An aspartate on a loop of 2-hydroxyisocaproyl-CoA dehydratase activator lies where several side chains of a nanobody converge. More acidic residues surround it, and a neighbouring helix offers a patch of leucines.

The target sequence is: MPLTAGIDIGSTYTKAVIAAEDGTILSKAIQPTGFRLGEAADRVYREALEQAGLEPGDVDYVVATGFGRHQNEISDLKVTDLTAAARGVRMLFPDTRTILDVGGQTMKASKIGPDGKVKSFRLNDKCAAGTGAFLEKTARYMGYSTLEIGPLVETSKDPVPISGVCAVFAESEVINHLSQGAAPADIMHGAIVSLVGRSVQLLKRVGMEPEFTLIGGILRFRRMVEVVKEHLRSPVNVPEGDLVQFVPALGAAVLGQQRLRKLQEEAA

The starting nanobody is: EVQLVESGGGLVQAGESLRLSCAASGSIFDILSMGWYRQPPGKQREGVAAIRRAGREWYAESVKGRFAISKANAKNTVYLQMNSLRPEDTAVYYCKVSVAGRVYWGQGTQVTVSS

The two are predicted to dock like this:
Amino acid sequence: MPLTAGIDIGSTYTKAVIAAEDGTILSKAIQPTGFRLGEAADRVYREALEQAGLEPGDVDYVVATGFGRHQNEISDLKVTDLTAAARGVRMLFPDTRTILDVGGQTMKASKIGPDGKVKSFRLNDKCAAGTGAFLEKTARYMGYSTLEIGPLVETSKDPVPISGVCAVFAESEVINHLSQGAAPADIMHGAIVSLVGRSVQLLKRVGMEPEFTLIGGILRFRRMVEVVKEHLRSPVNVPEGDLVQFVPALGAAVLGQQRLRKLQEEAA
Amino acid sequence: EVQLVESGGGLVQAGESLRLSCAASGSIFDILSMGWYRQPPGKQREGVAAIRRAGREWYAESVKGRFAISKANAKNTVYLQMNSLRPEDTAVYYCKVSVAGRVYWGQGTQVTVSS
């Protein structure tokens, strides 16, 4: 059975997935990208191989994606992160028509046609208010780390209003709410509500249609999903566990499998 | 079906060279990768070198700089040039060929390196 790998060389994290023909995931690995993109790709790929008890010779095709996809000596094919994400989402949730990807530095909304291809997309890489950076800054003002956001917000009873126009205003709003006795959990919850409102505006610009799938590793906690569902007035698909941050790497591996199948069909 | 014919094994002295060949025949249009594995006496089979369709090469650390993999696409043949052989390279060497949907293994060829 042919094995393929997807390597997602992102600005913050580099991810690798090794998959079989049927989409079974043999391993997943994630490492900070750091400064040297090619070295990050090598490290994460080696980790994914070791995790699966595999050697590089056991993998028949490697597809790279992410902004750093051209900065490696491992891949046989390179695809855009939008293409890879679309394929990964469609494998996991075949009825998906709209993808919301909330990353630490960028937010992306894309619409997928019936054929699984990206029809349109919008991104936000200039305003932090619509990304994980907004939530991180809000948490930092209150003395919490990024990893503490999920557990903290789960204790919230009632979100406080946060305007969320831009990250610059978040500090003054946080300080004001704290001075009035608001719980940090409720402030953090309000920041999530504000981020999701901005995300919905981006989704409207792509011409969103159900079903909706949420991806993006840093923001996969339960409260975030609940707020998205509420704003969309719709169910939302979310990959289980940590898989939410591996979707483009999975999609790249699946595109590798599809490439191999096409080669077989052309040979017949 | 793909059929594999391996050749080139044998007995040599440390420091000498051997060249292994593996010719693939049958439904070979869609070969994705070719490679060499070895099984030392009393140990599990391990990867040695591989070459993917696009020409990407891989080598185990223990053979880097000494072994070279290559292929002749017109002959559907993969080669392993083994230089500066050591007694630790003694093993049965297996050819592996991956095609869409299947992986094929050769019967193996013995390489013995005496001190």

Numbering runs sequentially along each chain, with no antibody scheme. Every structure described here, and every gain, loss or lack of change, is a computational estimate and not a measurement.

The aspartate is the target's Asp60. At the start, the binder's Ser33 and Ser98 hydrogen-bond to it, while Leu32 and Arg52 rest against it. Each trial makes a swap in the best design so far, called the parent, and is judged against that parent.

The first trial puts glycine in place of the binder's Ser98, the CDR3 residue that hydrogen-bonds to the target's Asp60. The predicted effect is strongly negative, and the variant finds no reliable pose. Glycine has no hydroxyl to offer the carboxylate and also loosens the backbone, and either could account for the loss.

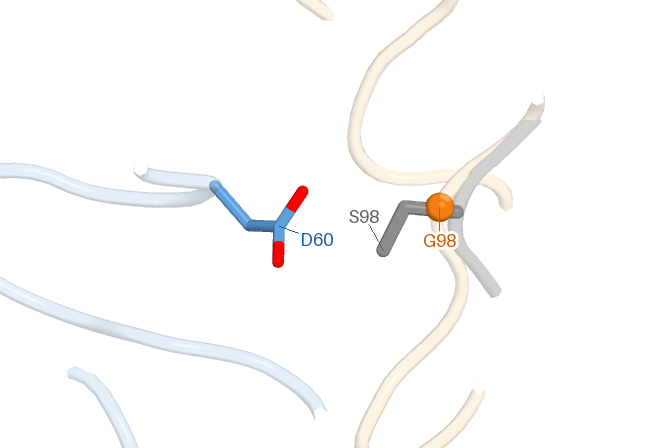
Glycine in place of Ser98, laid onto the parent's pose near Asp60, with the old side chain gray, the new residue orange and target residues blue. Each close-up shows one of several predicted models, with close polar atoms joined by dashes; the description keeps to bonds found in a majority of the models.

Further along CDR3, histidine goes in place of Gly101, which only grazes the target's Pro2 and Gln264. The swap is predicted to be damaging. The model cannot place the variant with confidence, perhaps because a ring needs more room than this spot allows, or because the loop relies on glycine's flexibility.

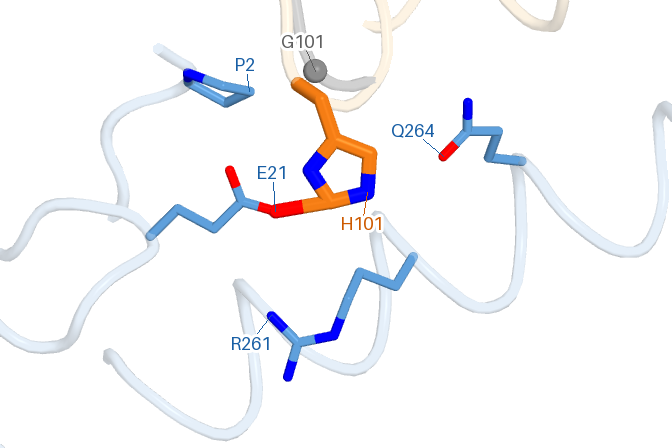
Histidine in place of Gly101, with the target's Pro2, Glu21, Arg261 and Gln264.

In CDR1, the binder's Leu32 lies against the target's Asp60 and Leu260. With threonine in place of Leu32, the modelled interface deteriorates sharply and no dependable pose remains. Threonine is shorter and more polar, so it probably cannot supply the nonpolar surface that leucine presents to Leu260.

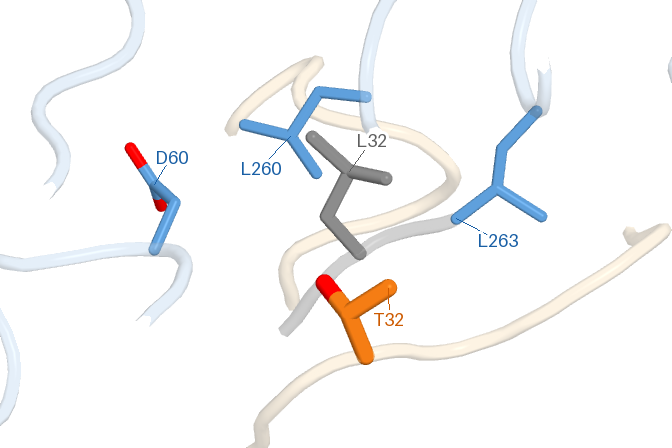
Threonine in place of Leu32, with the target's Asp60, Leu260 and Leu263.

The next trial tests glutamate in place of Ser98, again at the hydrogen bond to the target's Asp60. This is predicted to be very damaging, and the binding pose becomes uncertain. A carboxylate would probably be repelled by Asp60. Since uncharged glycine also fares badly, the shared explanation may be the loss of a small hydrogen-bond donor.

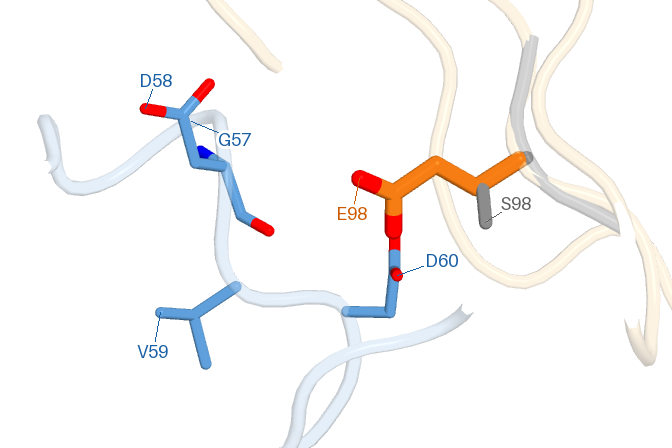
Glutamate in place of Ser98, laid onto the parent's pose, with the target's Gly57, Asp58, Val59 and Asp60.

Another swap installs tyrosine in place of Gly101, the binder's glancing contact with Pro2 and Gln264. The predicted effect is negative, with no trustworthy pose to inspect. Two different rings have now cost something here, which suggests that a light contact need not mean there is space to fill.

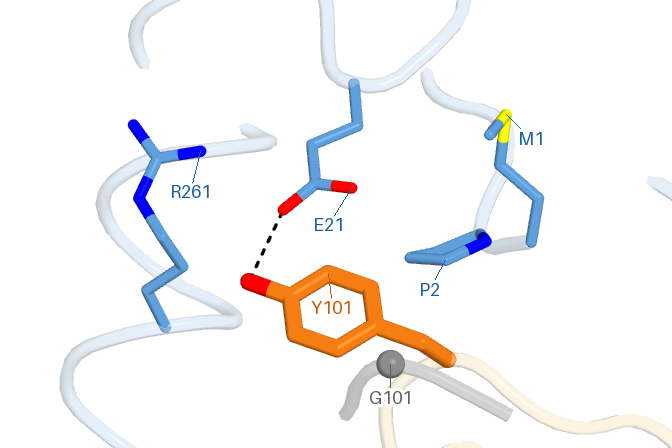
Tyrosine in place of Gly101, with the target's Met1, Pro2, Glu21 and Arg261.

In CDR2, Arg56 hydrogen-bonds to the backbone of the target's Glu73 and Ser75. It also leans on Glu73 and forms a salt bridge with it, though it sits near the like charge of Lys78. With phenylalanine in place of Arg56, the modelled interface deteriorates, and the variant has no well-defined pose. Any relief from Lys78 is apparently outweighed by the polar bonds that a phenyl ring cannot make.

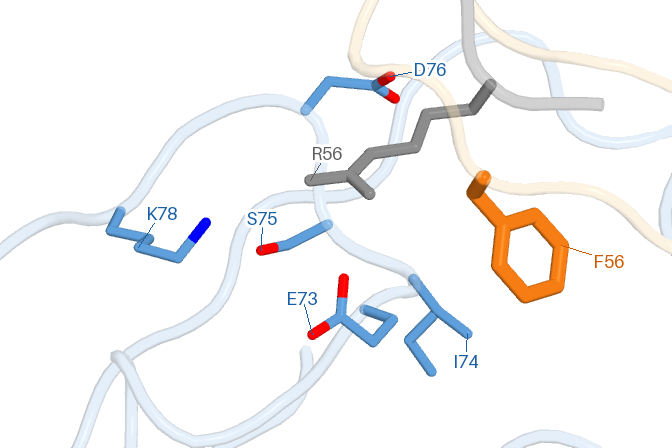
Phenylalanine in place of Arg56, with the target's Glu73, Ile74, Ser75, Asp76 and Lys78.

Back in CDR1, threonine goes in place of Ser33, which hydrogen-bonds to the target's Asp60. The predicted effect is strongly positive, and this variant becomes the parent. Thr33 keeps the hydrogen bond. Elsewhere, the binder's Tyr37 comes to rest on Glu55, and Gly101 forms a backbone-to-backbone hydrogen bond with Met1. Meanwhile Lys96 loses its bond to the backbone of Gly57, and Ala100 leaves Gln264. Threonine's extra methyl group may hold the hydroxyl in a useful orientation or fill a small gap.

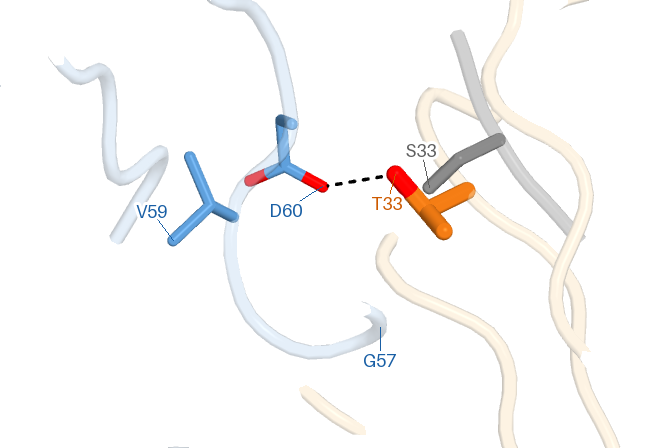
Threonine in place of Ser33, with the target's Gly57, Val59 and Asp60.

The following trial places alanine in place of Val99, a CDR3 residue with no consistent target contact. The swap is predicted to be advantageous and is carried forward alongside Thr33. Ala99 makes no lasting contact either, and the backbone bond between Gly101 and the target's Met1 disappears. The contacts do not explain this gain, although an effect on the loop's shape is possible.

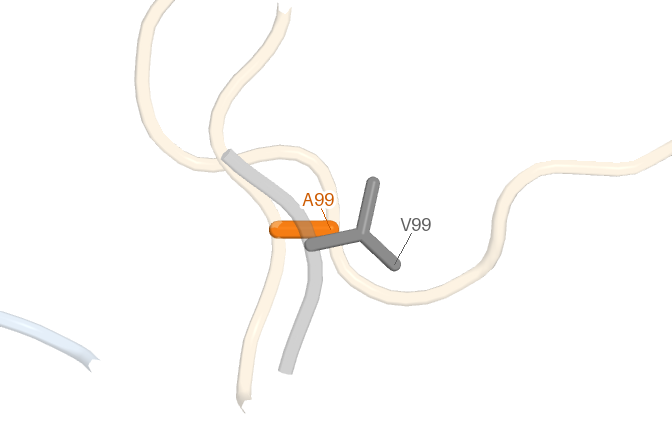
Alanine in place of Val99, with no target residue close enough to be drawn.

The binder's Arg53, in CDR2, rests on Leu263 of the target helix. With isoleucine in place of Arg53, the modelled interface improves, so the parent now carries Thr33, Ile53 and Ala99. Ile53 touches the same leucine. A compact hydrocarbon side chain probably suits that surface better than a long, flexible one whose charge has no partner on the target.

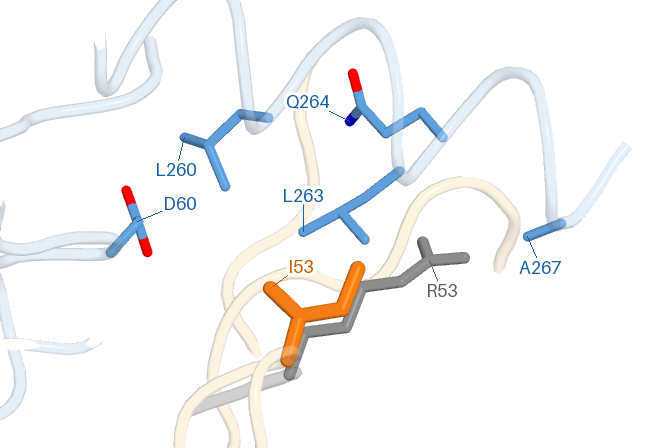
Isoleucine in place of Arg53, with the target's Asp60, Leu260, Leu263, Gln264 and Ala267.

Next door comes tryptophan in place of Ala54, whose methyl group sits against the target's Tyr61 and Asp76. The predicted effect is heavily negative, and the model no longer settles on a pose. Where alanine already reaches the target, an indole ring probably has too little room.

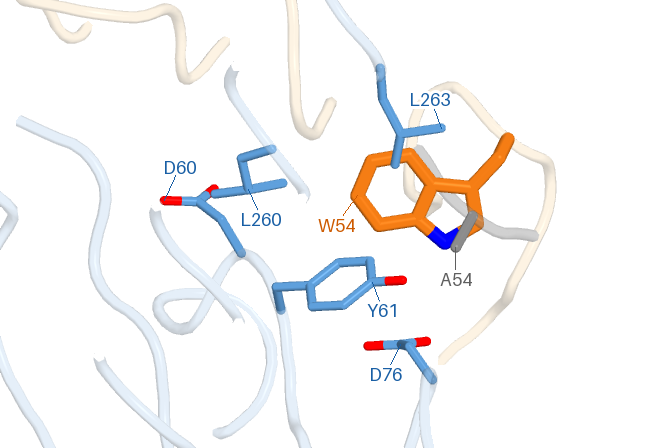
Tryptophan in place of Ala54, with the target's Asp60, Tyr61, Asp76, Leu260 and Leu263.

Serine in place of Thr33 restores the original residue at the hydrogen bond to Asp60, now with Ile53 and Ala99 present. The modelled interface deteriorates markedly. Ser33 still bonds to Asp60, and the binder's Ser98 even regains a bond to it that the parent lacks. Threonine thus leads serine in two backgrounds, which points to its branched shape and shows that more hydrogen bonds need not mean a better prediction.

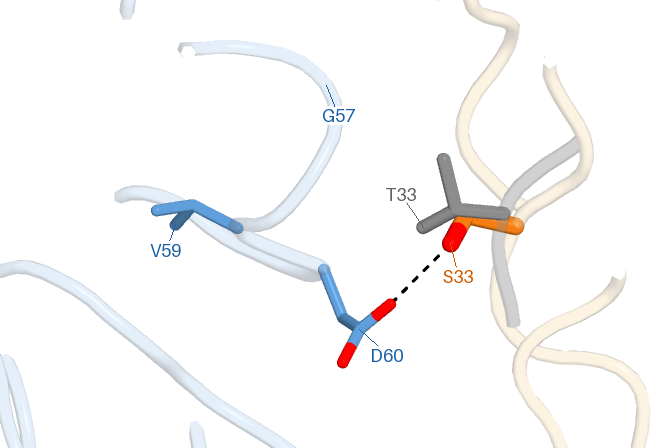
Serine in place of Thr33, with the target's Gly57, Val59 and Asp60.

At the binder's contact with Leu263, a trial introduces phenylalanine in place of Ile53. It is predicted to be highly damaging. Phe53 still lies on Leu263, and Ser98 again picks up a bond to Asp60, so the contacts alone do not account for the drop. Being nonpolar is evidently not enough, and a broad, flat ring may fit the helix less well than isoleucine does.

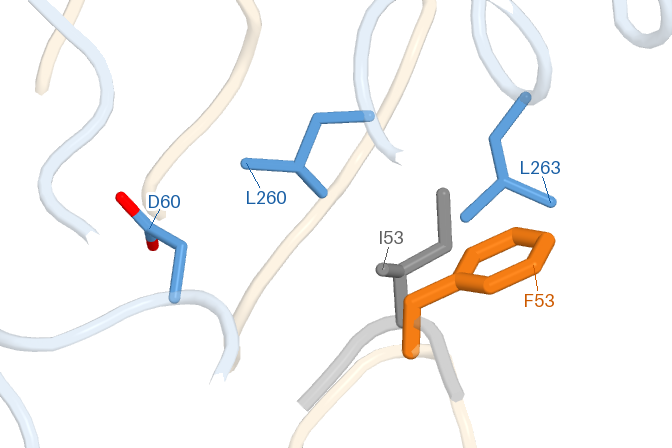
Phenylalanine in place of Ile53, with the target's Asp60, Leu260 and Leu263.

Lysine in place of Thr33 sets a positive charge where the binder's hydroxyl bonds to the target's Asp60. The predicted effect is severely negative, leaving no credible pose. Opposite charges attract, but lysine is probably too long for a position that a short side chain already spans. Together with the serine result, this suggests a close requirement for size and shape.

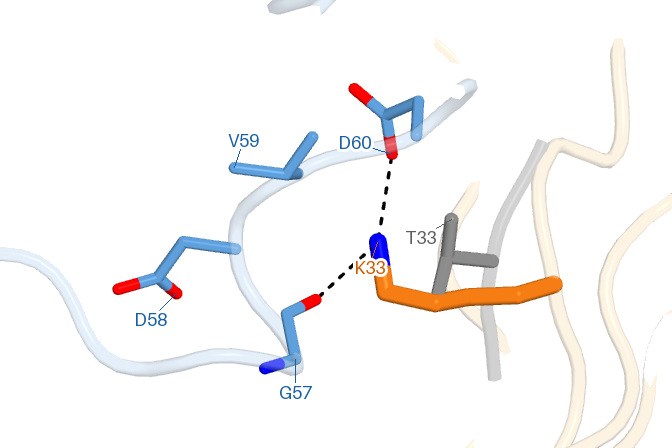
Lysine in place of Thr33, with the target's Gly57, Asp58, Val59 and Asp60.

The binder's Arg52 lies against the target's Asp60 and Asp76, forms a salt bridge with Asp76 and hydrogen-bonds to the backbone of Ile74. Serine in place of Arg52 is predicted to be very damaging, and the variant cannot be positioned reliably. Serine has neither the reach nor the charge of arginine, so it likely gives up these interactions together.

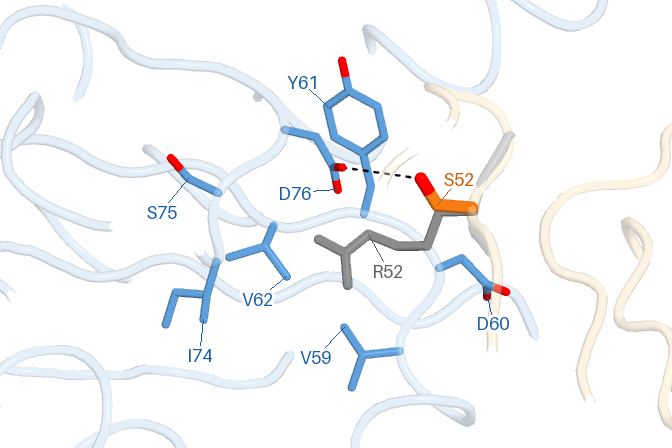
Serine in place of Arg52, with target residues including Asp60, Val62, Ile74 and Asp76.

In the current parent, Leu32 touches the target's Pro2, Asp60, Leu260 and Gln264. With glutamine in place of Leu32, the modelled interface deteriorates steeply. The pose shifts, Gln32 keeps only the contacts with Asp60 and Leu260, and the binder's Tyr37 parts from Glu55. Glutamine is close to leucine in size, so this result and the one for threonine together suggest that the position needs a nonpolar side chain.

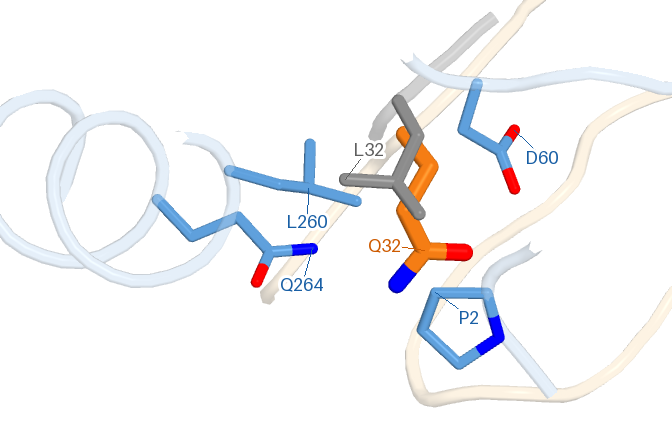
Glutamine in place of Leu32, with the target's Pro2, Asp60, Leu260 and Gln264.

The best design overall has threonine in place of Ser33, isoleucine in place of Arg53 and alanine in place of Val99. It is predicted to be far better than the start, and its interface is modelled with confidence.

Its sequence is: EVQLVESGGGLVQAGESLRLSCAASGSIFDILTMGWYRQPPGKQREGVAAIRIAGREWYAESVKGRFAISKANAKNTVYLQMNSLRPEDTAVYYCKVSAAGRVYWGQGTQVTVSS

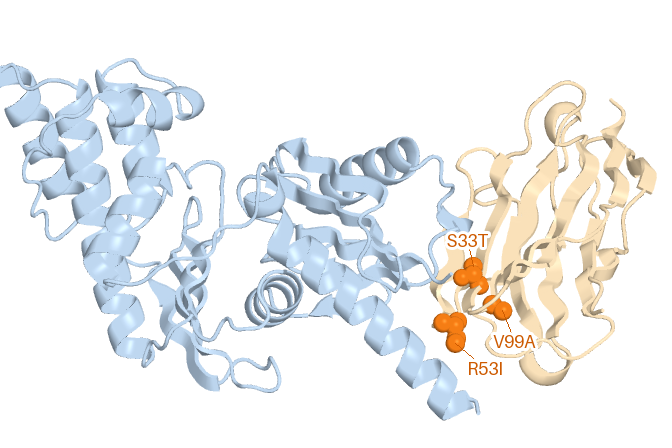
The final complex, with the target pale blue, the binder pale orange and the side chains that differ from the start as orange spheres.

Against this target, the predictions favor a short, branched hydroxyl side chain facing Asp60, with threonine at binder position 33 well ahead of serine or lysine. Toward the target's helix they favor aliphatic residues, namely Leu32 against Leu260 and Ile53 against Leu263. Along the loop from Glu73 to Asp76 they favor arginines, with Arg52 pairing with Asp76 and both Arg52 and Arg56 bonding to the backbone.

The final model also has the binder's Tyr37 and Lys96 engaging Asp58, Trp58 resting on Pro56 and Asp30 on Gln264, although no swap tests those positions. Ser98 has no steady bond to Asp60 in that model, but both replacements in the starting design fare badly, so serine remains the safer choice.

Elsewhere the predictions favor keeping things small, with Ala54, Ala99 and Gly101. They argue against aromatic rings at 53, 54, 56 and 101, polar side chains at 32, a shortened side chain at 52, and glycine or an added acid at 98.